Engineer: The target is a lipocalin from Chironomini: MKNWWKFFVVVFPLHYCLAQQPILGGCGEPCRNRDVVMTNDKVLGVWYLHASIPRFYEEDMKCTYVNITELGDNHLYFTKQEYNNVTNENRETYGAIEYTNEGATSFFYTDLMLPFDYQTVALTKDYWVLVTCNDCGFYSSDGAGLYTYVFTRLQYPPCDLNREVIEILKVCDIEKRYIVDQDQNNCPYC

The starting minibinder is: LSENQLEEVYNRLTPKRQRKFDEYPDQINAFKQYLLENKDFVDAALDSGDKKKALRKLYELGKKFQKKNPDFPEEFGFAMLVMLVIMA

The two are predicted to dock like this:
Amino acid sequence: MKNWWKFFVVVFPLHYCLAQQPILGGCGEPCRNRDVVMTNDKVLGVWYLHASIPRFYEEDMKCTYVNITELGDNHLYFTKQEYNNVTNENRETYGAIEYTNEGATSFFYTDLMLPFDYQTVALTKDYWVLVTCNDCGFYSSDGAGLYTYVFTRLQYPPCDLNREVIEILKVCDIEKRYIVDQDQNNCPYC
Amino acid sequence: LSENQLEEVYNRLTPKRQRKFDEYPDQINAFKQYLLENKDFVDAALDSGDKKKALRKLYELGKKFQKKNPDFPEEFGFAMLVMLVIMA
Repeated sequence: MKNWWKFFVVVFPLHYCLAQQPILGGCGEPCRNRDVVMTNDKVLGVWYLHASIPRFYEEDMKCTYVNITELGDNHLYFTKQEYNNVTNENRETYGAIEYTNEGATSFFYTDLMLPFDYQTVALTKDYWVLVTCNDCGFYSSDGAGLYTYVFTRLQYPPCDLNREVIEILKVCDIEKRYIVDQDQNNCPYC
Repeated sequence: LSENQLEEVYNRLTPKRQRKFDEYPDQINAFKQYLLENKDFVDAALDSGDKKKALRKLYELGKKFQKKNPDFPEEFGFAMLVMLVIMA
């Protein structure tokens, strides 16, 4: 759609709040009481997007993965590769990550101009789970929405991984009915 | 590199980060002056056309400042440097 940015500007706040998991009131602390120790060695390398609560501009993407490399302590580069299933084009973006060892994780995307602040709620050798909450408007009465990313080391992780991740998300009050599996099949990597 | 570019960096930060920056005006101003004193290095890094290399060069410049200014919140420096790379 050639004029999607006009639709984005006009409808973005409404679709943003309607497309994500809604919360009454303003954002609180995402996923309290998670014990995470985040370090470069646990995050470096390739992660495949396994599942998410997508933002509306992410809904047409498949085969998403990130490759993370070191900049310095708690500071990382990343590239993101994805395929747009509507336009039939590959998209590459890149940016930076800043994180605390307790899991506060800020993504700086070169194509979006604003940092996105997440909380890493789980980080193991097999999966990486992040949660964020975004206010829907200028007033707390406008509501808020929850978003998540579930990254896995394997493009096709074993089925028992899903049970572990579902329990983690449940503790964070993320309902599985809002979670969309990322299509990682038949990826036209080129 | 100009004062206008550094003001634009501030203007593109989230309101939450802007409020945090406003709590440390002397430290932020010192970092801005440091970057302006090194403007030829900053400009060379940004003009290279390789944003990953630019960010690495600016990150190392920021680490030199942090070493001399240990009370400076590292997160403020990194956010400013990334935004300069994004805007370039």

Analyst: Every structure and binding outcome here is computed rather than measured.

Engineer: Take binder arginine 17 to leucine and leucine 55 to tyrosine. Arg17, in helix 2, hydrogen-bonds to target Ser106, touches Pro115 and forms a salt bridge with Asp117. Leu55, in helix 4, meets target Leu71 and Tyr77. True or false: this mutant is predicted to bind less tightly than the start.

Analyst: True, far less tightly, with no reliable bound position in the prediction. Lost polar bonds or crowding by tyrosine could be responsible.

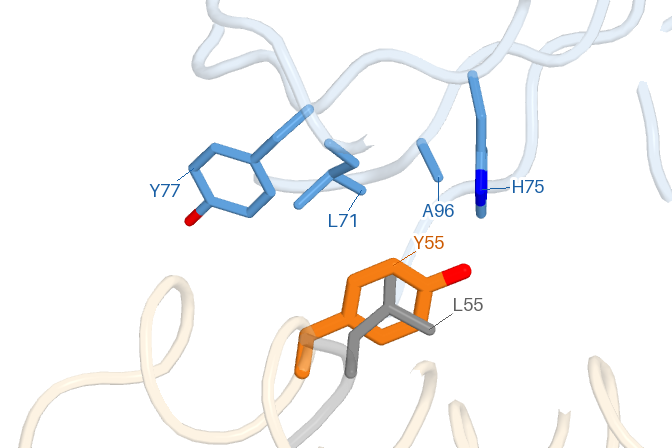
Binder leucine 55 (gray) to tyrosine (orange), with target Leu71, His75, Tyr77 and Ala96 (blue). In every panel, a dashed line is a polar contact in that particular model; the discussion ignores those that don't recur across predictions.

Engineer: Is predicted binding better with tyrosine 59 to phenylalanine and phenylalanine 78 to tryptophan? Tyr59, in helix 4, rests against target Leu71, Gly72 and His75. Phe78, in helix 5, covers target Leu71, His75, Ala96, Glu98 and Phe108.

Analyst: No, far worse, and the model cannot place it confidently. Both replacements stay aromatic, so ring size or the tyrosine hydroxyl may matter.

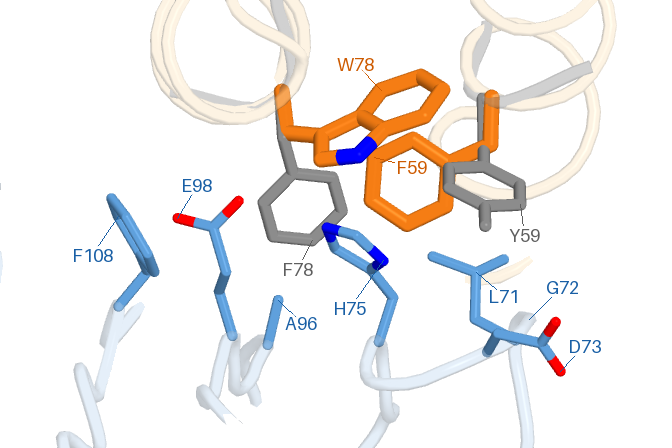
Tyrosine 59 to phenylalanine and phenylalanine 78 to tryptophan, overlaid on the earlier pose near target Leu71, His75 and Phe108.

Engineer: Would glutamate 74 to histidine and phenylalanine 78 to arginine strengthen the modelled grip? Both original helix 5 residues touch target His75.

Analyst: No, the predicted grip weakens greatly, leaving the contacts uncertain. Arginine plausibly brings a hard-to-bury charge onto a partly hydrophobic patch of the target's strands.

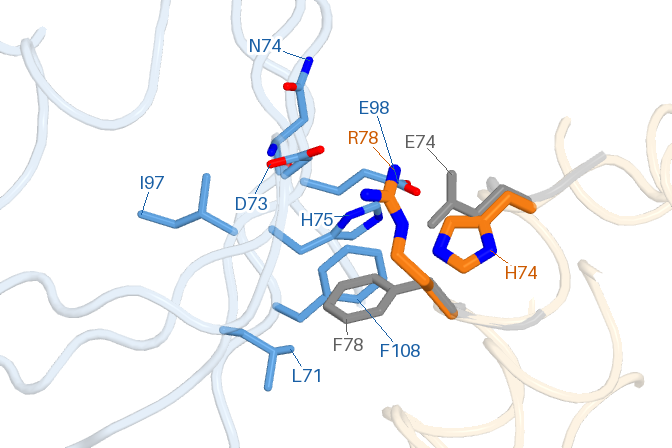
Glutamate 74 to histidine and phenylalanine 78 to arginine, overlaid on the earlier pose near target His75, Glu98 and Phe108.

Engineer: Consider arginine 17 to asparagine and lysine 51 to glutamine. Arg17 pairs with target Asp117, and Lys51, in helix 4, touches target Tyr94. True or false: this is expected to bind less tightly than the running best.

Analyst: True, predicted binding is much weaker, without a dependable pose. Asparagine is neutral and probably too short to reach arginine's partners, though either replacement could hurt.

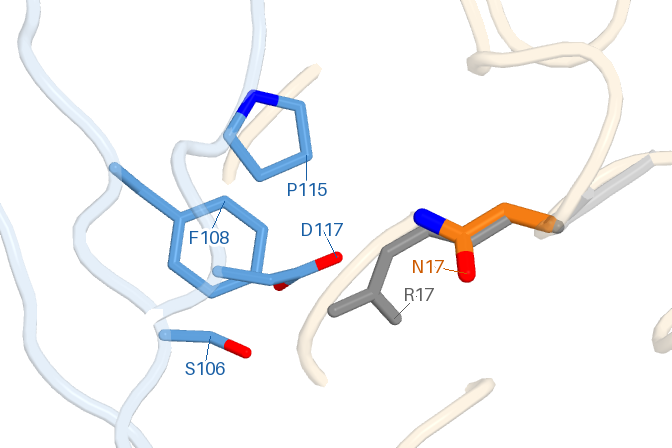
Arginine 17 to asparagine, overlaid on the earlier pose near target Ser106, Pro115 and Asp117.

Engineer: Is it predicted to bind better with arginine 17 to valine and leucine 55 to valine? The original residues' target partners include Asp117 and Leu71, respectively.

Analyst: No, it is predicted to be far worse, and its placement is unclear. Valine cannot form the salt bridge, and its branching near the backbone may unsettle both helices.

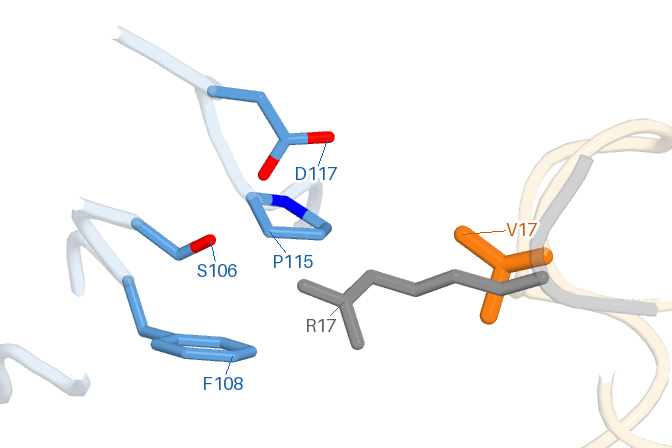
Arginine 17 to valine, overlaid on the earlier pose near target Ser106, Pro115 and Asp117.

Engineer: Would lysine 52 to threonine and glutamate 75 to tyrosine strengthen the predicted grip? Lys52, in helix 4, lies against target Tyr77 and Tyr94, its backbone hydrogen-bonding to Tyr77. Glu75, in helix 5, grazes target Glu98.

Analyst: No, modelled binding drops sharply, with no trustworthy contacts. Threonine may suit the helix poorly, or tyrosine may be too bulky.

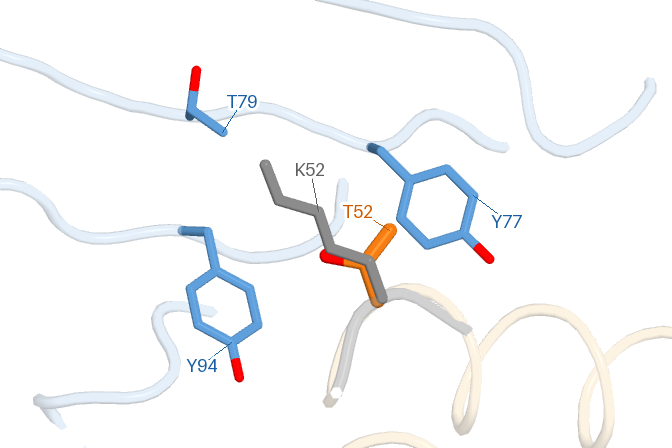
Lysine 52 to threonine, overlaid on the earlier pose near target Tyr77, Thr79 and Tyr94.

Engineer: Take phenylalanine 78 to arginine and isoleucine 86 to serine. Phe78 spans target Leu71 to Phe108, while Ile86, further along helix 5, meets target Thr110 and Met113. True or false: computed binding is weaker than for the running best.

Analyst: True, by a wide predicted margin, and no convincing complex emerges. Two hydrophobic side chains become polar, which probably costs packing.

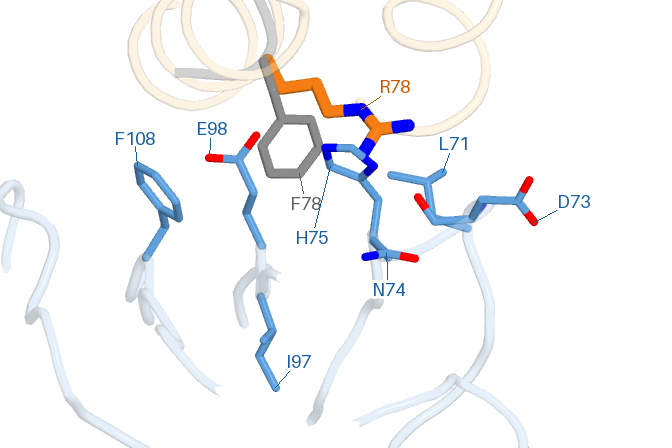
Phenylalanine 78 to arginine, overlaid on the earlier pose near target Leu71, His75 and Phe108.

Engineer: Is it expected to bind better with arginine 17 to leucine and phenylalanine 78 to isoleucine? Arg17 bonds to target Ser106 and Asp117, and Phe78 touches target His75 and Phe108.

Analyst: No, the prediction is far worse, with the pose unresolved. Hydrophobicity alone seems insufficient at one or both positions.

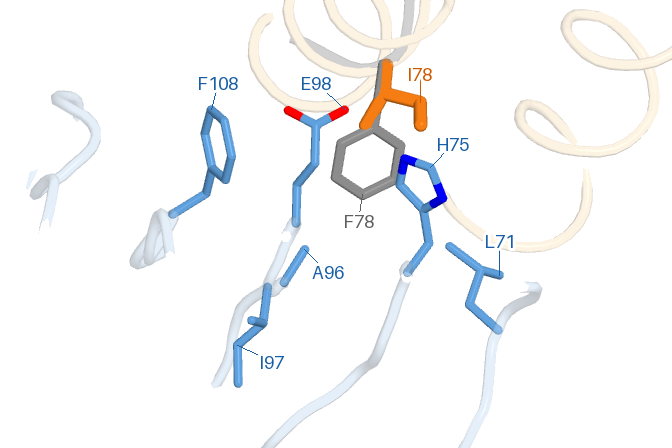
Phenylalanine 78 to isoleucine, overlaid on the earlier pose near target His75, Ala96 and Phe108.

Engineer: Would leucine 81 to isoleucine strengthen the modelled grip? Leu81, in helix 5, has no consistent target contact.

Analyst: Yes, it strengthens predicted binding and becomes the running best. Ile81 makes no consistent contact either, so contacts don't explain the gain. It might adjust the binder's internal packing.

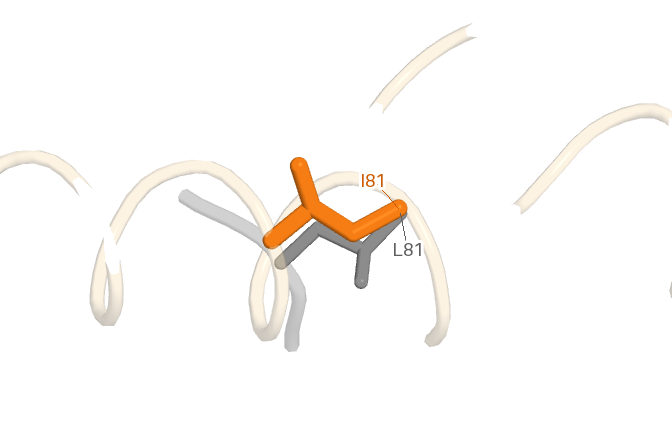
Leucine 81 to isoleucine, with no target residue close enough to draw.

Engineer: Keeping Ile81, take glutamate 75 to aspartate and phenylalanine 78 to isoleucine. Glu75 brushes target Glu98, part of the patch under binder Phe78. True or false: this is predicted to bind less tightly than the running best.

Analyst: True, computed binding is far weaker, with no reliable placement. Isoleucine may not cover what the flat ring does, and aspartate generally suits helices poorly.

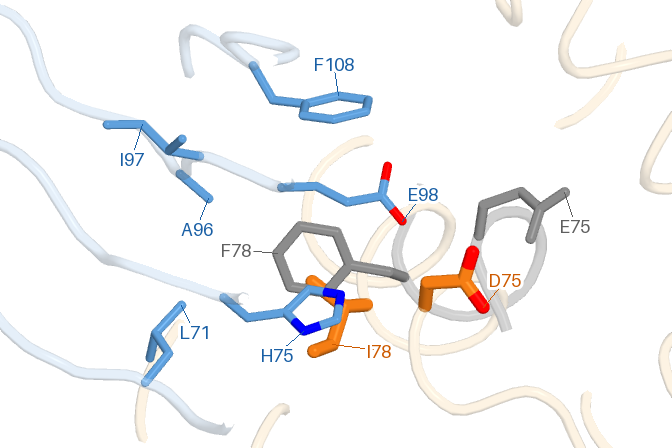
Glutamate 75 to aspartate and phenylalanine 78 to isoleucine, near target His75, Glu98 and Phe108.

Engineer: Is modelled binding better with arginine 12 to glutamine and phenylalanine 78 to isoleucine? Arg12, in helix 1, leans on target Met113, and Phe78 covers the patch around target Ala96.

Analyst: No, it is predicted to bind far worse, and its contacts are uncertain. Ile78 fares badly with each companion replacement, which points toward the lost ring without isolating it.

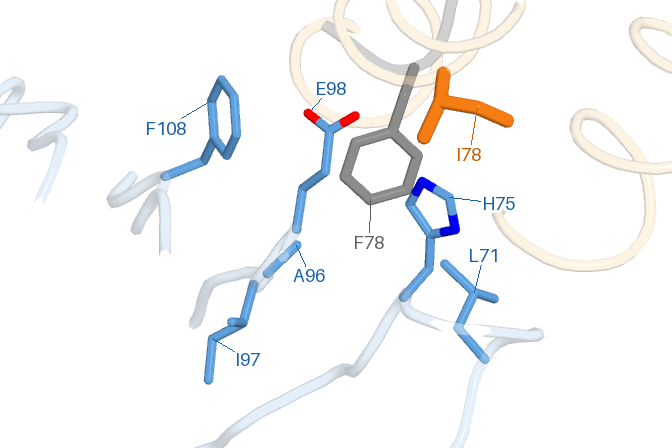
Phenylalanine 78 to isoleucine, near target Leu71, Ala96 and Phe108.

Engineer: Would arginine 17 to lysine and alanine 79 to serine strengthen the computed grip? In the running best, Arg17 touches target Phe108 and Pro115 and pairs with Asp117. Ala79, in helix 5, touches target Phe108.

Analyst: Yes, predicted binding strengthens, and both carry forward. Lys17 hydrogen-bonds to target Ser106 in place of those contacts. Ser79 still meets target Phe108, though binder Phe78 loses that contact. Binder Arg12 gains a hydrogen bond to the backbone of target Met113, and binder Thr14, in a loop, now touches and hydrogen-bonds to target Asp117. These polar bonds may explain the gain, but neither replacement can take sole credit.

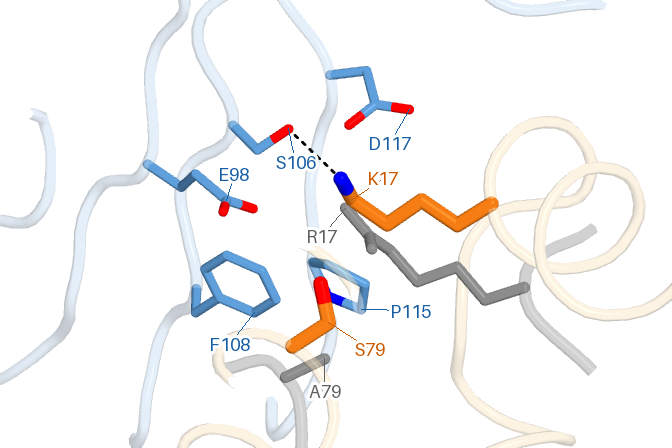
Arginine 17 to lysine and alanine 79 to serine, near target Ser106, Phe108 and Asp117.

Engineer: Consider leucine 6 to phenylalanine and lysine 52 to glutamate. Leu6, in helix 1, has no regular target partner, while Lys52 rests on target Tyr77. True or false: this is expected to bind less tightly than the running best.

Analyst: False; it is predicted to bind more tightly, and both are kept. Phe6 also lacks a regular partner, and Glu52 still rests on target Tyr77, so that contact apparently needs no positive charge. Binder Arg56 gains a hydrogen bond to target Thr69, while binder Phe78 adds target Ile97 and regains Phe108. Either replacement might seat the helices better.

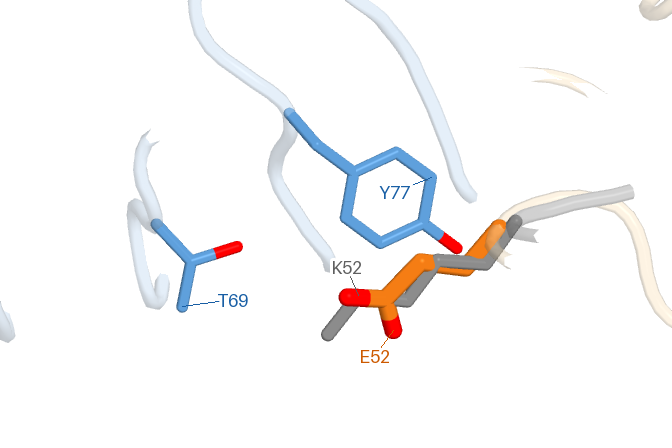
Lysine 52 to glutamate, near target Thr69 and Tyr77.

Engineer: Is it predicted to bind better with lysine 17 to glutamate and phenylalanine 78 to tyrosine? Lys17 now hydrogen-bonds to target Ser106, touches Phe108 and forms a salt bridge with Asp117. Phe78 covers its original patch plus target Ile97.

Analyst: No, modelled binding is far worse, with no credible pose. Glutamate probably repels target Asp117, and tyrosine's hydroxyl may be costly to bury.

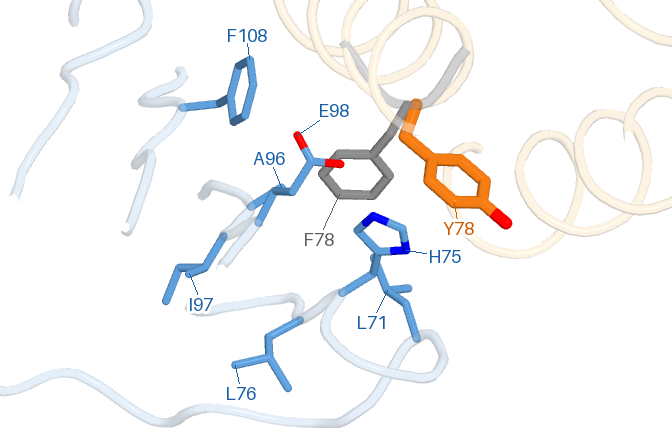
Phenylalanine 78 to tyrosine, overlaid on the earlier pose near target His75, Ile97 and Phe108.

Engineer: Would isoleucine 28 to valine, in helix 3, and phenylalanine 76 to isoleucine, in helix 5, strengthen the modelled grip? Neither original residue consistently touches the target.

Analyst: Yes, predicted binding strengthens, making this the running best. Neither new residue holds a target contact, though binder Glu75 now settles against target Glu98. That pairing of like charges hardly explains the gain; internal repacking is a possibility.

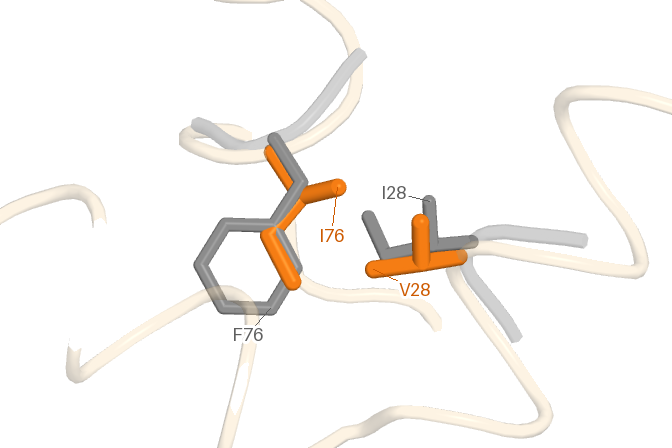
Isoleucine 28 to valine and phenylalanine 76 to isoleucine, with no target residue close enough to draw.

Engineer: Which design is best overall?

Analyst: The one carrying Phe6, Lys17, Val28, Glu52, Ile76, Ser79 and Ile81. Its interface is modelled confidently, and it is predicted to bind far better than the start: LSENQFEEVYNRLTPKKQRKFDEYPDQVNAFKQYLLENKDFVDAALDSGDKEKALRKLYELGKKFQKKNPDFPEEIGFSMIVMLVIMA

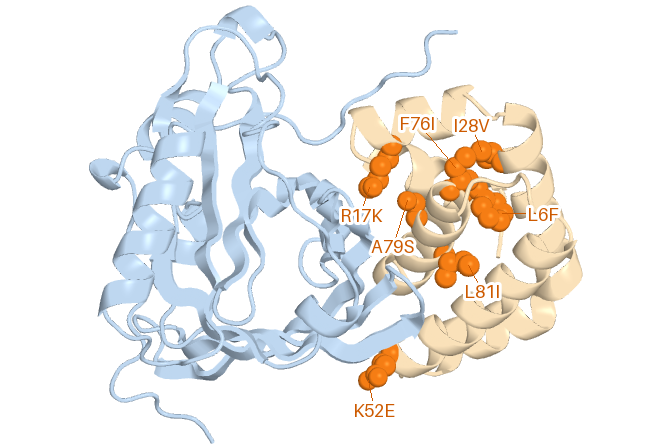
The final complex, with the target pale blue, the binder pale orange and the changed side chains as orange spheres.

Engineer: What does this target want from a binder?

Analyst: The predictions favor hydrophobic helix faces across its strands. On binder helix 5, Phe78 covers the patch including target Leu71, His75, Ala96 and Phe108. Binder Ser79, Val82 and Met83 also meet target Phe108, and Ile86 reaches target Tyr109, Thr110 and Met113. On helix 4, binder Leu55, Arg56 and Tyr59 gather around target Leu71, the latter two adding hydrogen bonds nearby.

They also favor a long, positive side chain at binder position 17, facing target Ser106 and Asp117, with hydrogen bonds from binder Arg12 and Thr14 alongside. Hydrophobic replacements away from the contacts can help too. The predictions argue against neutral or acidic residues at 17 and against replacing Phe78, even with another aromatic, although each of those replacements appears only alongside a second one.